Our target is a C2 domain-containing protein from the bdelloid rotifers, or possibly one domain of it. The site we are looking at combines a few strands with neighbouring loops rich in charged side chains.

Here is the target sequence: MSKEHGTLKVTIVEGRHLKDEDIVGKNDAYVEVYLDKDYKQRTKTIRNSNNPKWDEKFTFNLKRDHDDLHLHVYDDDTVGKDSIGSAKIDLRKHDFTKGAYDEWVKLPALLGLRSKGEIHVIIDHHT

And here is our starting design, a helical minibinder of 65 residues: QKEKLKEKEEKLERQYKRNMQQLLQLLQQQQQAGAPAEDIQIIQQNIQQNHQLYQEERRKFQQQQ

Folding the sequences together gives this model.
């Protein structure tokens, strides 16, 4: 059994410049957030915006094998969901004794060189 | 086609149940540890949202039939 190393508090604040997945219009965007595939949380869907503001908080148990926080941004439509983009945040590269991680995280383009937008994420670790 | 839709619905349900188990365990652990009320409230909101989002996703599968 993996040993727990406290809790990770994640705030999904907002997105900006999210690329329109469909033809013309705005996304109905939400963010899926997880440390591993077996335990995923997500924000509510913000309708009709490429600059959604979620300001939603999530708590996770942090385990030894959790090196990355995963984000996956989806456009929520009637027949399912379509990926806008994803990102990984390497938790090992941030010193939480000096404060929370607080960054705009880029969503790399799948087939191009341009970003598919950015997500403002705040991460804090509590023992 | 309907077999694949049913498989996706079953996967959604399994993920929902697993997420709920993790959230309830976390809530119990944090309550027993005397965590601040605001931390408990966040976890309770995560539990409520997990349930609401699951029901919304199930409704989408029902509308596809």

Every structure and every effect on binding here is computed rather than measured.

On the binder's first helix, R18 forms a salt bridge with target D38, while N19, Q22 and L23 gather around target Y39, and L26 rests on target T59. On its second helix, N46 hydrogen bonds to the backbone of a target strand, L53 lies against target R42, and D39 and K60 pair with target K9 and D76, respectively. Each variant is made from the best design so far, which we call the baseline, and every replacement is in the binder.

We begin with L23Y, which is predicted to compromise affinity severely. The leucine sits against target Y39, whereas with tyrosine the binder cannot be placed on the target with confidence. A larger ring with a polar tip may simply not fit there.

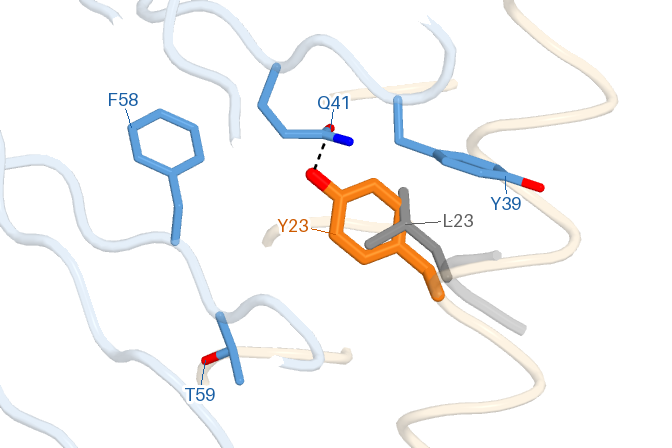
L23Y near target Y39, Q41, F58 and T59, with the old side chain in gray, the new one in orange and target residues in blue. Dashes in these pictures mark polar contacts in a single prediction; the text counts only contacts that most of the models share.

If we apply L23K and E57K together, predicted binding goes down sharply. In the baseline, binder L23 meets target Y39, and binder E57 forms a salt bridge with target R42, though it also lies near the like charge of target D76. The variant has no reliable bound structure. Burying a charge at 23 or facing arginine with lysine at 57 could each be costly.

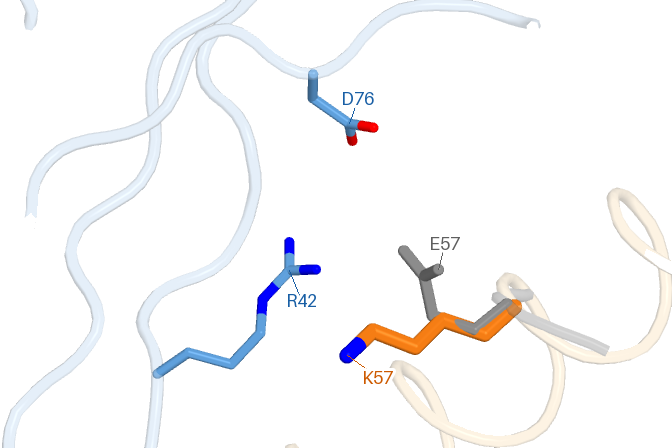
E57K laid onto the baseline pose, with target R42 and D76.

Under L53F, the modelled interface becomes stronger. Leucine reaches only target R42, but phenylalanine lies along R42, T43 and K44. A broad, flat ring can cover the nonpolar parts of these polar residues, and that apparently outweighs some losses: binder Q49 lets go of target K44 and the R42 backbone, and binder E57 loses its salt bridge. We carry L53F forward.

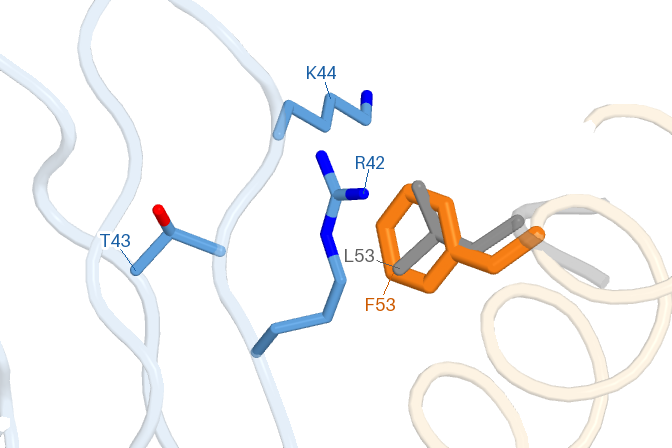
L53F beside target R42, T43 and K44.

With N19V and N46T, computed binding is greatly impaired. Both asparagines hydrogen bond to the target's backbone, N19 at K40 and N46 at K57. N19 also touches target Y39, and N46 touches target Q41 and F58. No dependable pose emerges for the variant, perhaps because valine has no polar side chain and threonine has a shorter reach.

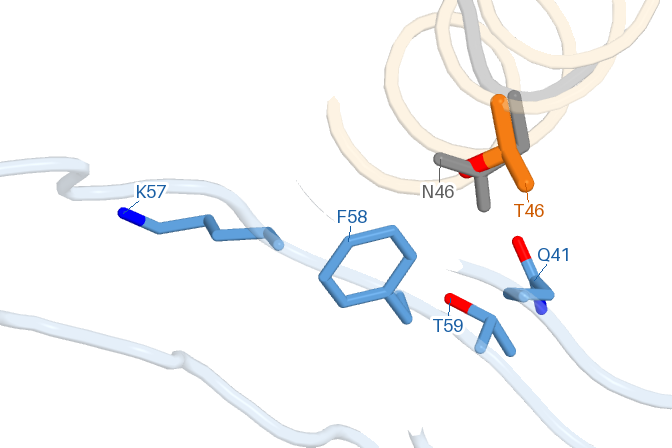
N46T laid onto the baseline pose, with target Q41, K57, F58 and T59.

Our calculations indicate that Q15D with L26Y strongly disfavors complex formation. Beforehand, binder Q15 hydrogen bonds to the backbone of target D38, and binder L26 rests on target T59. Afterwards, the binder's placement is uncertain. Aspartate might be repelled by D38, or tyrosine might crowd the strand, and this pair cannot tell us which.

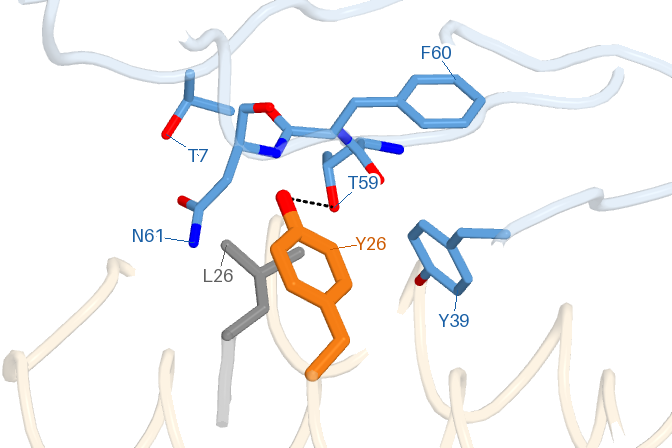
L26Y among target T7, Y39, T59, F60 and N61.

The variant with Q15Y and N19W is expected to leave the binder far less able to bind. The original amides bond to the target's backbone at D38 and K40, and with aromatic rings in their place we get no trustworthy complex. My reading is that so much bulk prevents a close approach to this loop.

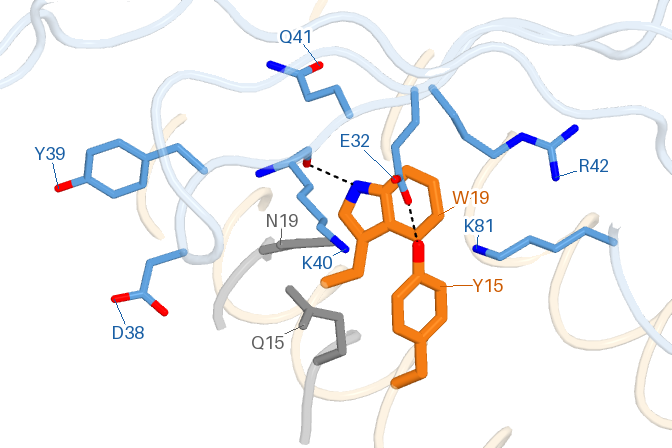
Q15Y and N19W with the target loop from D38 to R42.

Together, Q22N and L24Y boost predicted affinity. The shorter amide at 22 still lies against target Y39, and position 24 has no lasting target contact before or after. Elsewhere, binder R18 settles against target D38, binder Q49 regains target K44, and binder N50 hydrogen bonds to target Q41, which binder N46 stops touching. This suggests a small resettling of the interface, though we cannot credit either replacement alone. Both join the baseline.

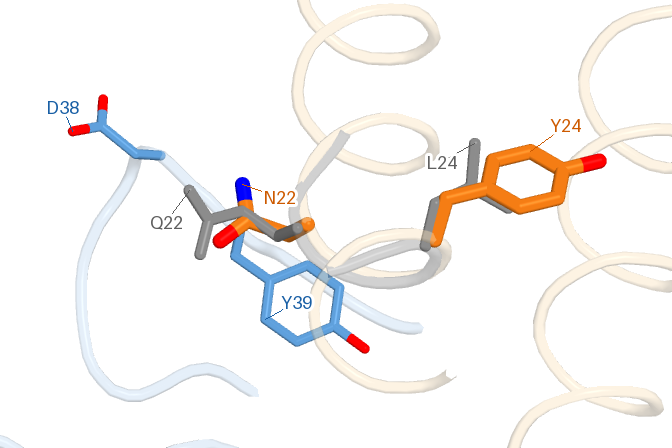
Q22N and L24Y with target D38 and Y39.

If we make L26Y and I42Q, binding is expected to fall steeply. The leucine contacts target T59 and the isoleucine contacts target K57, while the variant finds no convincing position. L26Y has now appeared in two damaging pairs, which makes it suspect, but trading a nonpolar contact at 42 for an amide could also hurt.

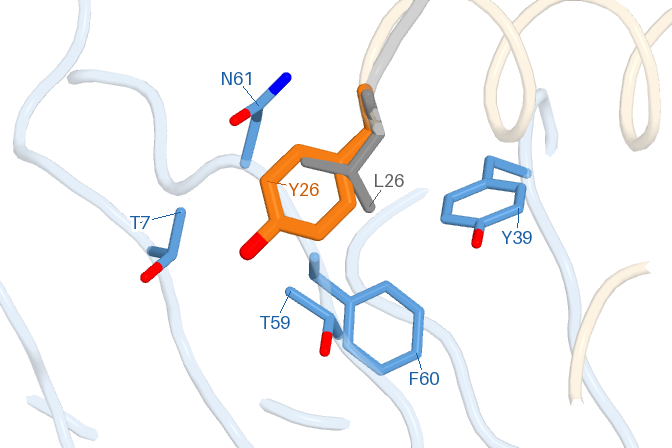
L26Y laid onto the baseline pose, with target T7, Y39, T59, F60 and N61.

Under Q15D alone, the predicted interface becomes weaker. In this baseline the glutamine leans on target K40, whereas aspartate keeps no steady contact, and a new contact between binder L23 and target Q41 does not compensate. Aspartate is probably too short, and its charge may be unwelcome near target D38. The loss is milder than when L26Y came along, although the baseline has changed since then.

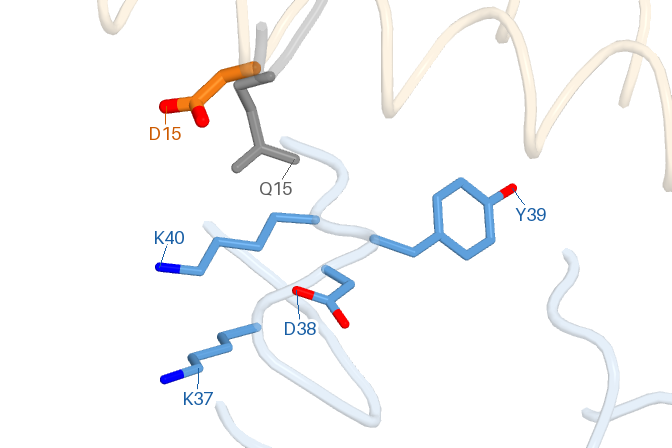
Q15D beside target K37, D38, Y39 and K40.

Modelled binding under Q49E and K60L is badly impaired. Glutamate at 49 turns a packing contact with target K44 into a salt bridge, but it also sits near the negative charge of target E56. Leucine at 60 gives up the salt bridge to target D76 and holds nothing instead, and binder F53 slips off target T43 and K44. So a new salt bridge is no guarantee of a net gain.

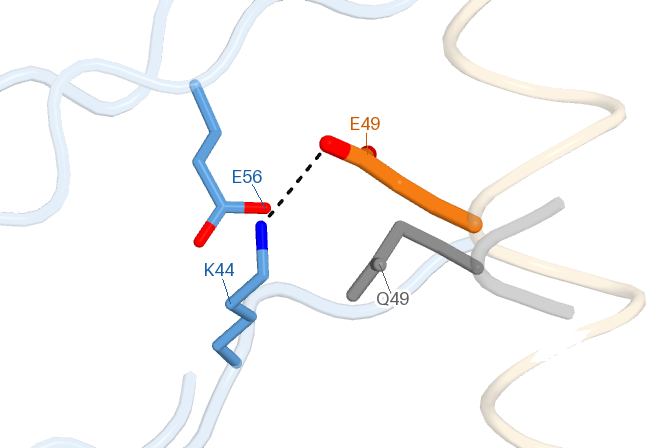
Q49E with target K44 and E56.

For N19D with K60N, the calculations say that complex formation is heavily disfavored. The baseline has binder N19 on target Y39 and bonded to the K40 backbone, with binder K60 paired to target D76. The variant cannot be positioned reliably. Aspartate keeps asparagine's shape but lacks its hydrogen bond donor, and asparagine cannot form a salt bridge, so either replacement could contribute.

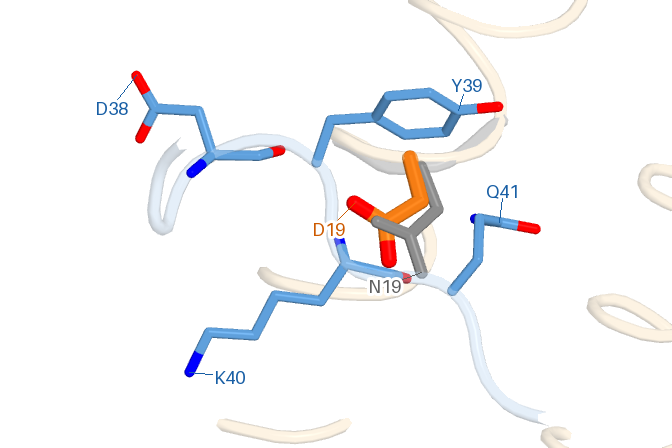
N19D laid onto the baseline pose, with target D38, Y39, K40 and Q41.

Combining N19K and N22T is predicted to leave the binder much less able to bind. Both asparagines nestle against target Y39, and without them the bound arrangement is unresolved. Valine, tryptophan, aspartate and lysine at 19 have all accompanied large losses. That points to a need for a small neutral amide, although each came with a second replacement.

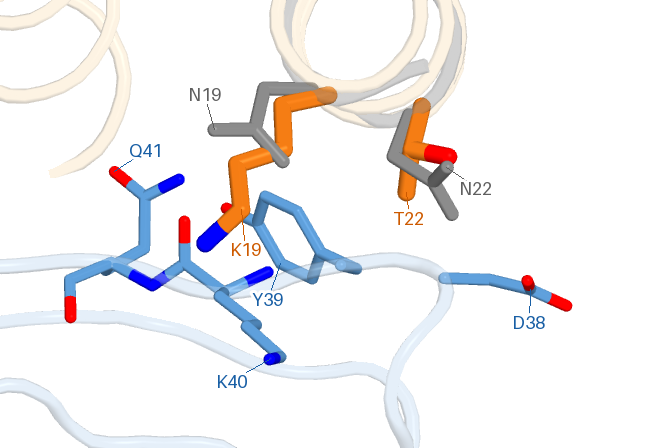
N19K and N22T laid onto the baseline pose, with target D38, Y39, K40 and Q41.

The pair R18K and Q45T raises computed affinity. In the baseline, arginine only rests against target D38, while lysine keeps that contact and adds a salt bridge. Position 45 has no steady contact either way. Lysine may place its charge better here, but arginine made the same bridge in the starting design, and we cannot exclude an indirect effect of Q45T. We keep both.

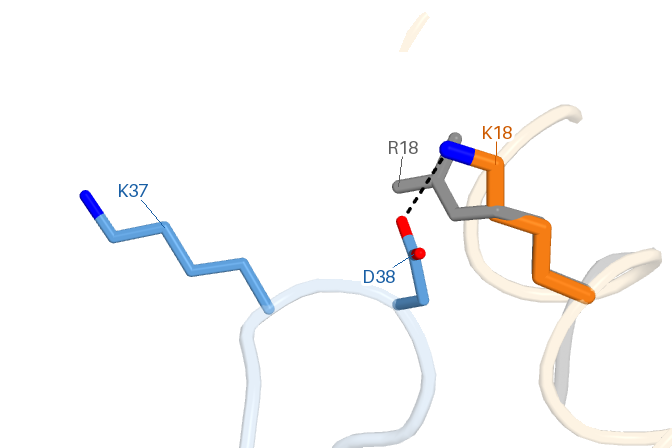
R18K beside target K37 and D38.

If I43N is applied, predicted binding drops a long way. The isoleucine only grazes target T59, the asparagine makes no lasting contact, and binder N46 even gains a contact with target F58. The contacts do not explain a loss this large. Possibly isoleucine supports the binder's own fold, since asparagine is more polar and less suited to a helix.

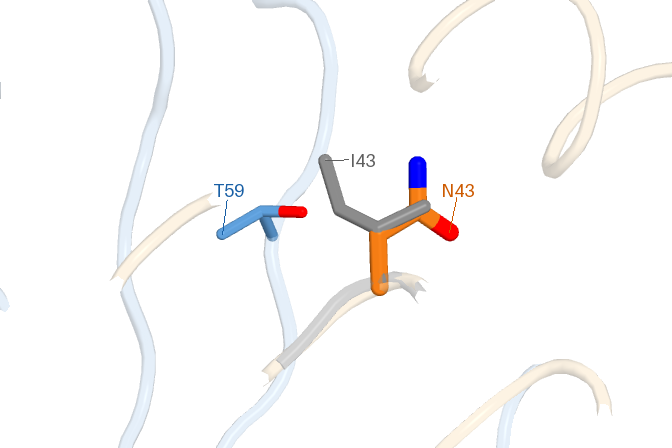
I43N with target T59.

Under N50I, the computed interface becomes weaker. Asparagine hydrogen bonds to target Q41, whereas isoleucine merely brushes target K40 and Q41. Binder I43 and N46 gain some packing, but binder L23 leaves target Y39, and binder Q29 loses a hydrogen bond to target N61. A polar partner for Q41 seems more useful here than added nonpolar surface.

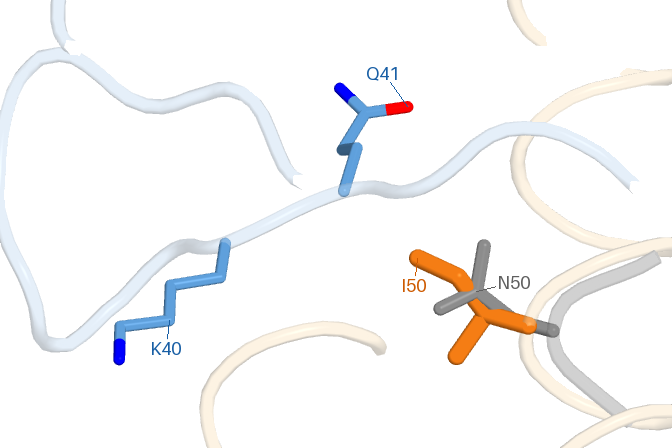
N50I beside target K40 and Q41.

With F53Y, predicted binding is essentially preserved. Tyrosine still covers target R42 and K44 and adds a hydrogen bond to the K44 backbone, but it loses phenylalanine's contact with target T43. Meanwhile, binder Q15 gains a bond to the backbone of target K37, and binder Q49 comes off target K44. The gains and losses appear to cancel, and the baseline keeps phenylalanine.

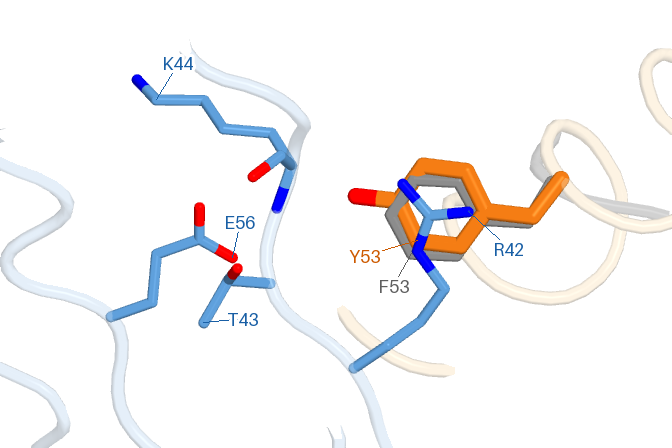
F53Y with target R42, T43, K44 and E56.

Our calculations indicate that Q25A with I43N strongly disfavors the complex. Position 25 has no steady target contact as either residue. Position 43 again loses its light touch on target T59, and binder N46 again picks up target F58. Since I43N alone causes a large loss, it is probably enough to account for this one, and we learn little about Q25A.

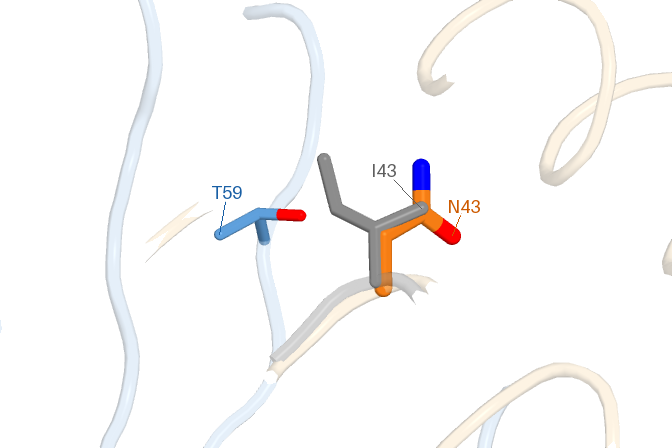
I43N shown beside target T59.

The variant carrying Q30Y and I42W is expected to be far less able to bind. Binder Q30 only skims target T7, while binder I42 fits against target K57 and F58. With the two rings in place, no credible pose is found. Tryptophan may be too large to lie against that strand, though the tyrosine could share the blame.

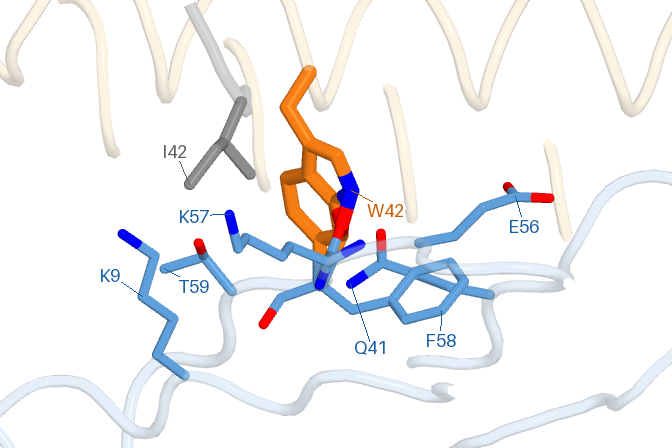
I42W among target K9, Q41, E56, K57, F58 and T59.

That leaves us with a best design carrying R18K, Q22N, L24Y, Q45T and L53F. Its interface is modelled with confidence, and it is predicted to bind far better than the starting design.

Here is its sequence: QKEKLKEKEEKLERQYKKNMQNLYQLLQQQQQAGAPAEDIQIIQTNIQQNHQFYQEERRKFQQQQ

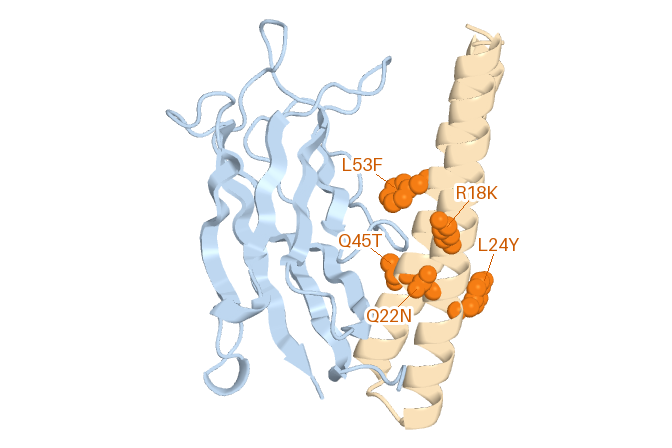
The whole final complex, with the target in pale blue, the binder in pale orange and the side chains that differ from the start as orange spheres.

So what does this target want from a binder? On the first helix, the predictions favor compact side chains around target Y39: asparagine at 19, which also bonds to the target's backbone, a small amide at 22 and leucine at 23. Beside them, the favored design has lysine at 18 for target D38 and leucine at 26 for target T59.

On the second helix, they favor an aromatic ring at 53 along target R42 to K44, with phenylalanine and tyrosine about equal. That is our one gain traced to a single replacement. They also favor keeping isoleucine at 42 and 43, asparagine at 46 for the backbone of target K57, and asparagine at 50 for target Q41. Binder D39 and K60 supply opposite charges for target K9 and D76.

The predictions argue directly against aspartate at 15, tyrosine at 23, asparagine at 43 and isoleucine at 50. With less certainty, because the replacements came in pairs, they warn against disturbing binder N19 or N46, putting large rings at 26 or 42, placing an acid near target E56, or removing the charge at 60. And as position 43 shows us, a residue can matter greatly to predicted binding while hardly meeting the target at all.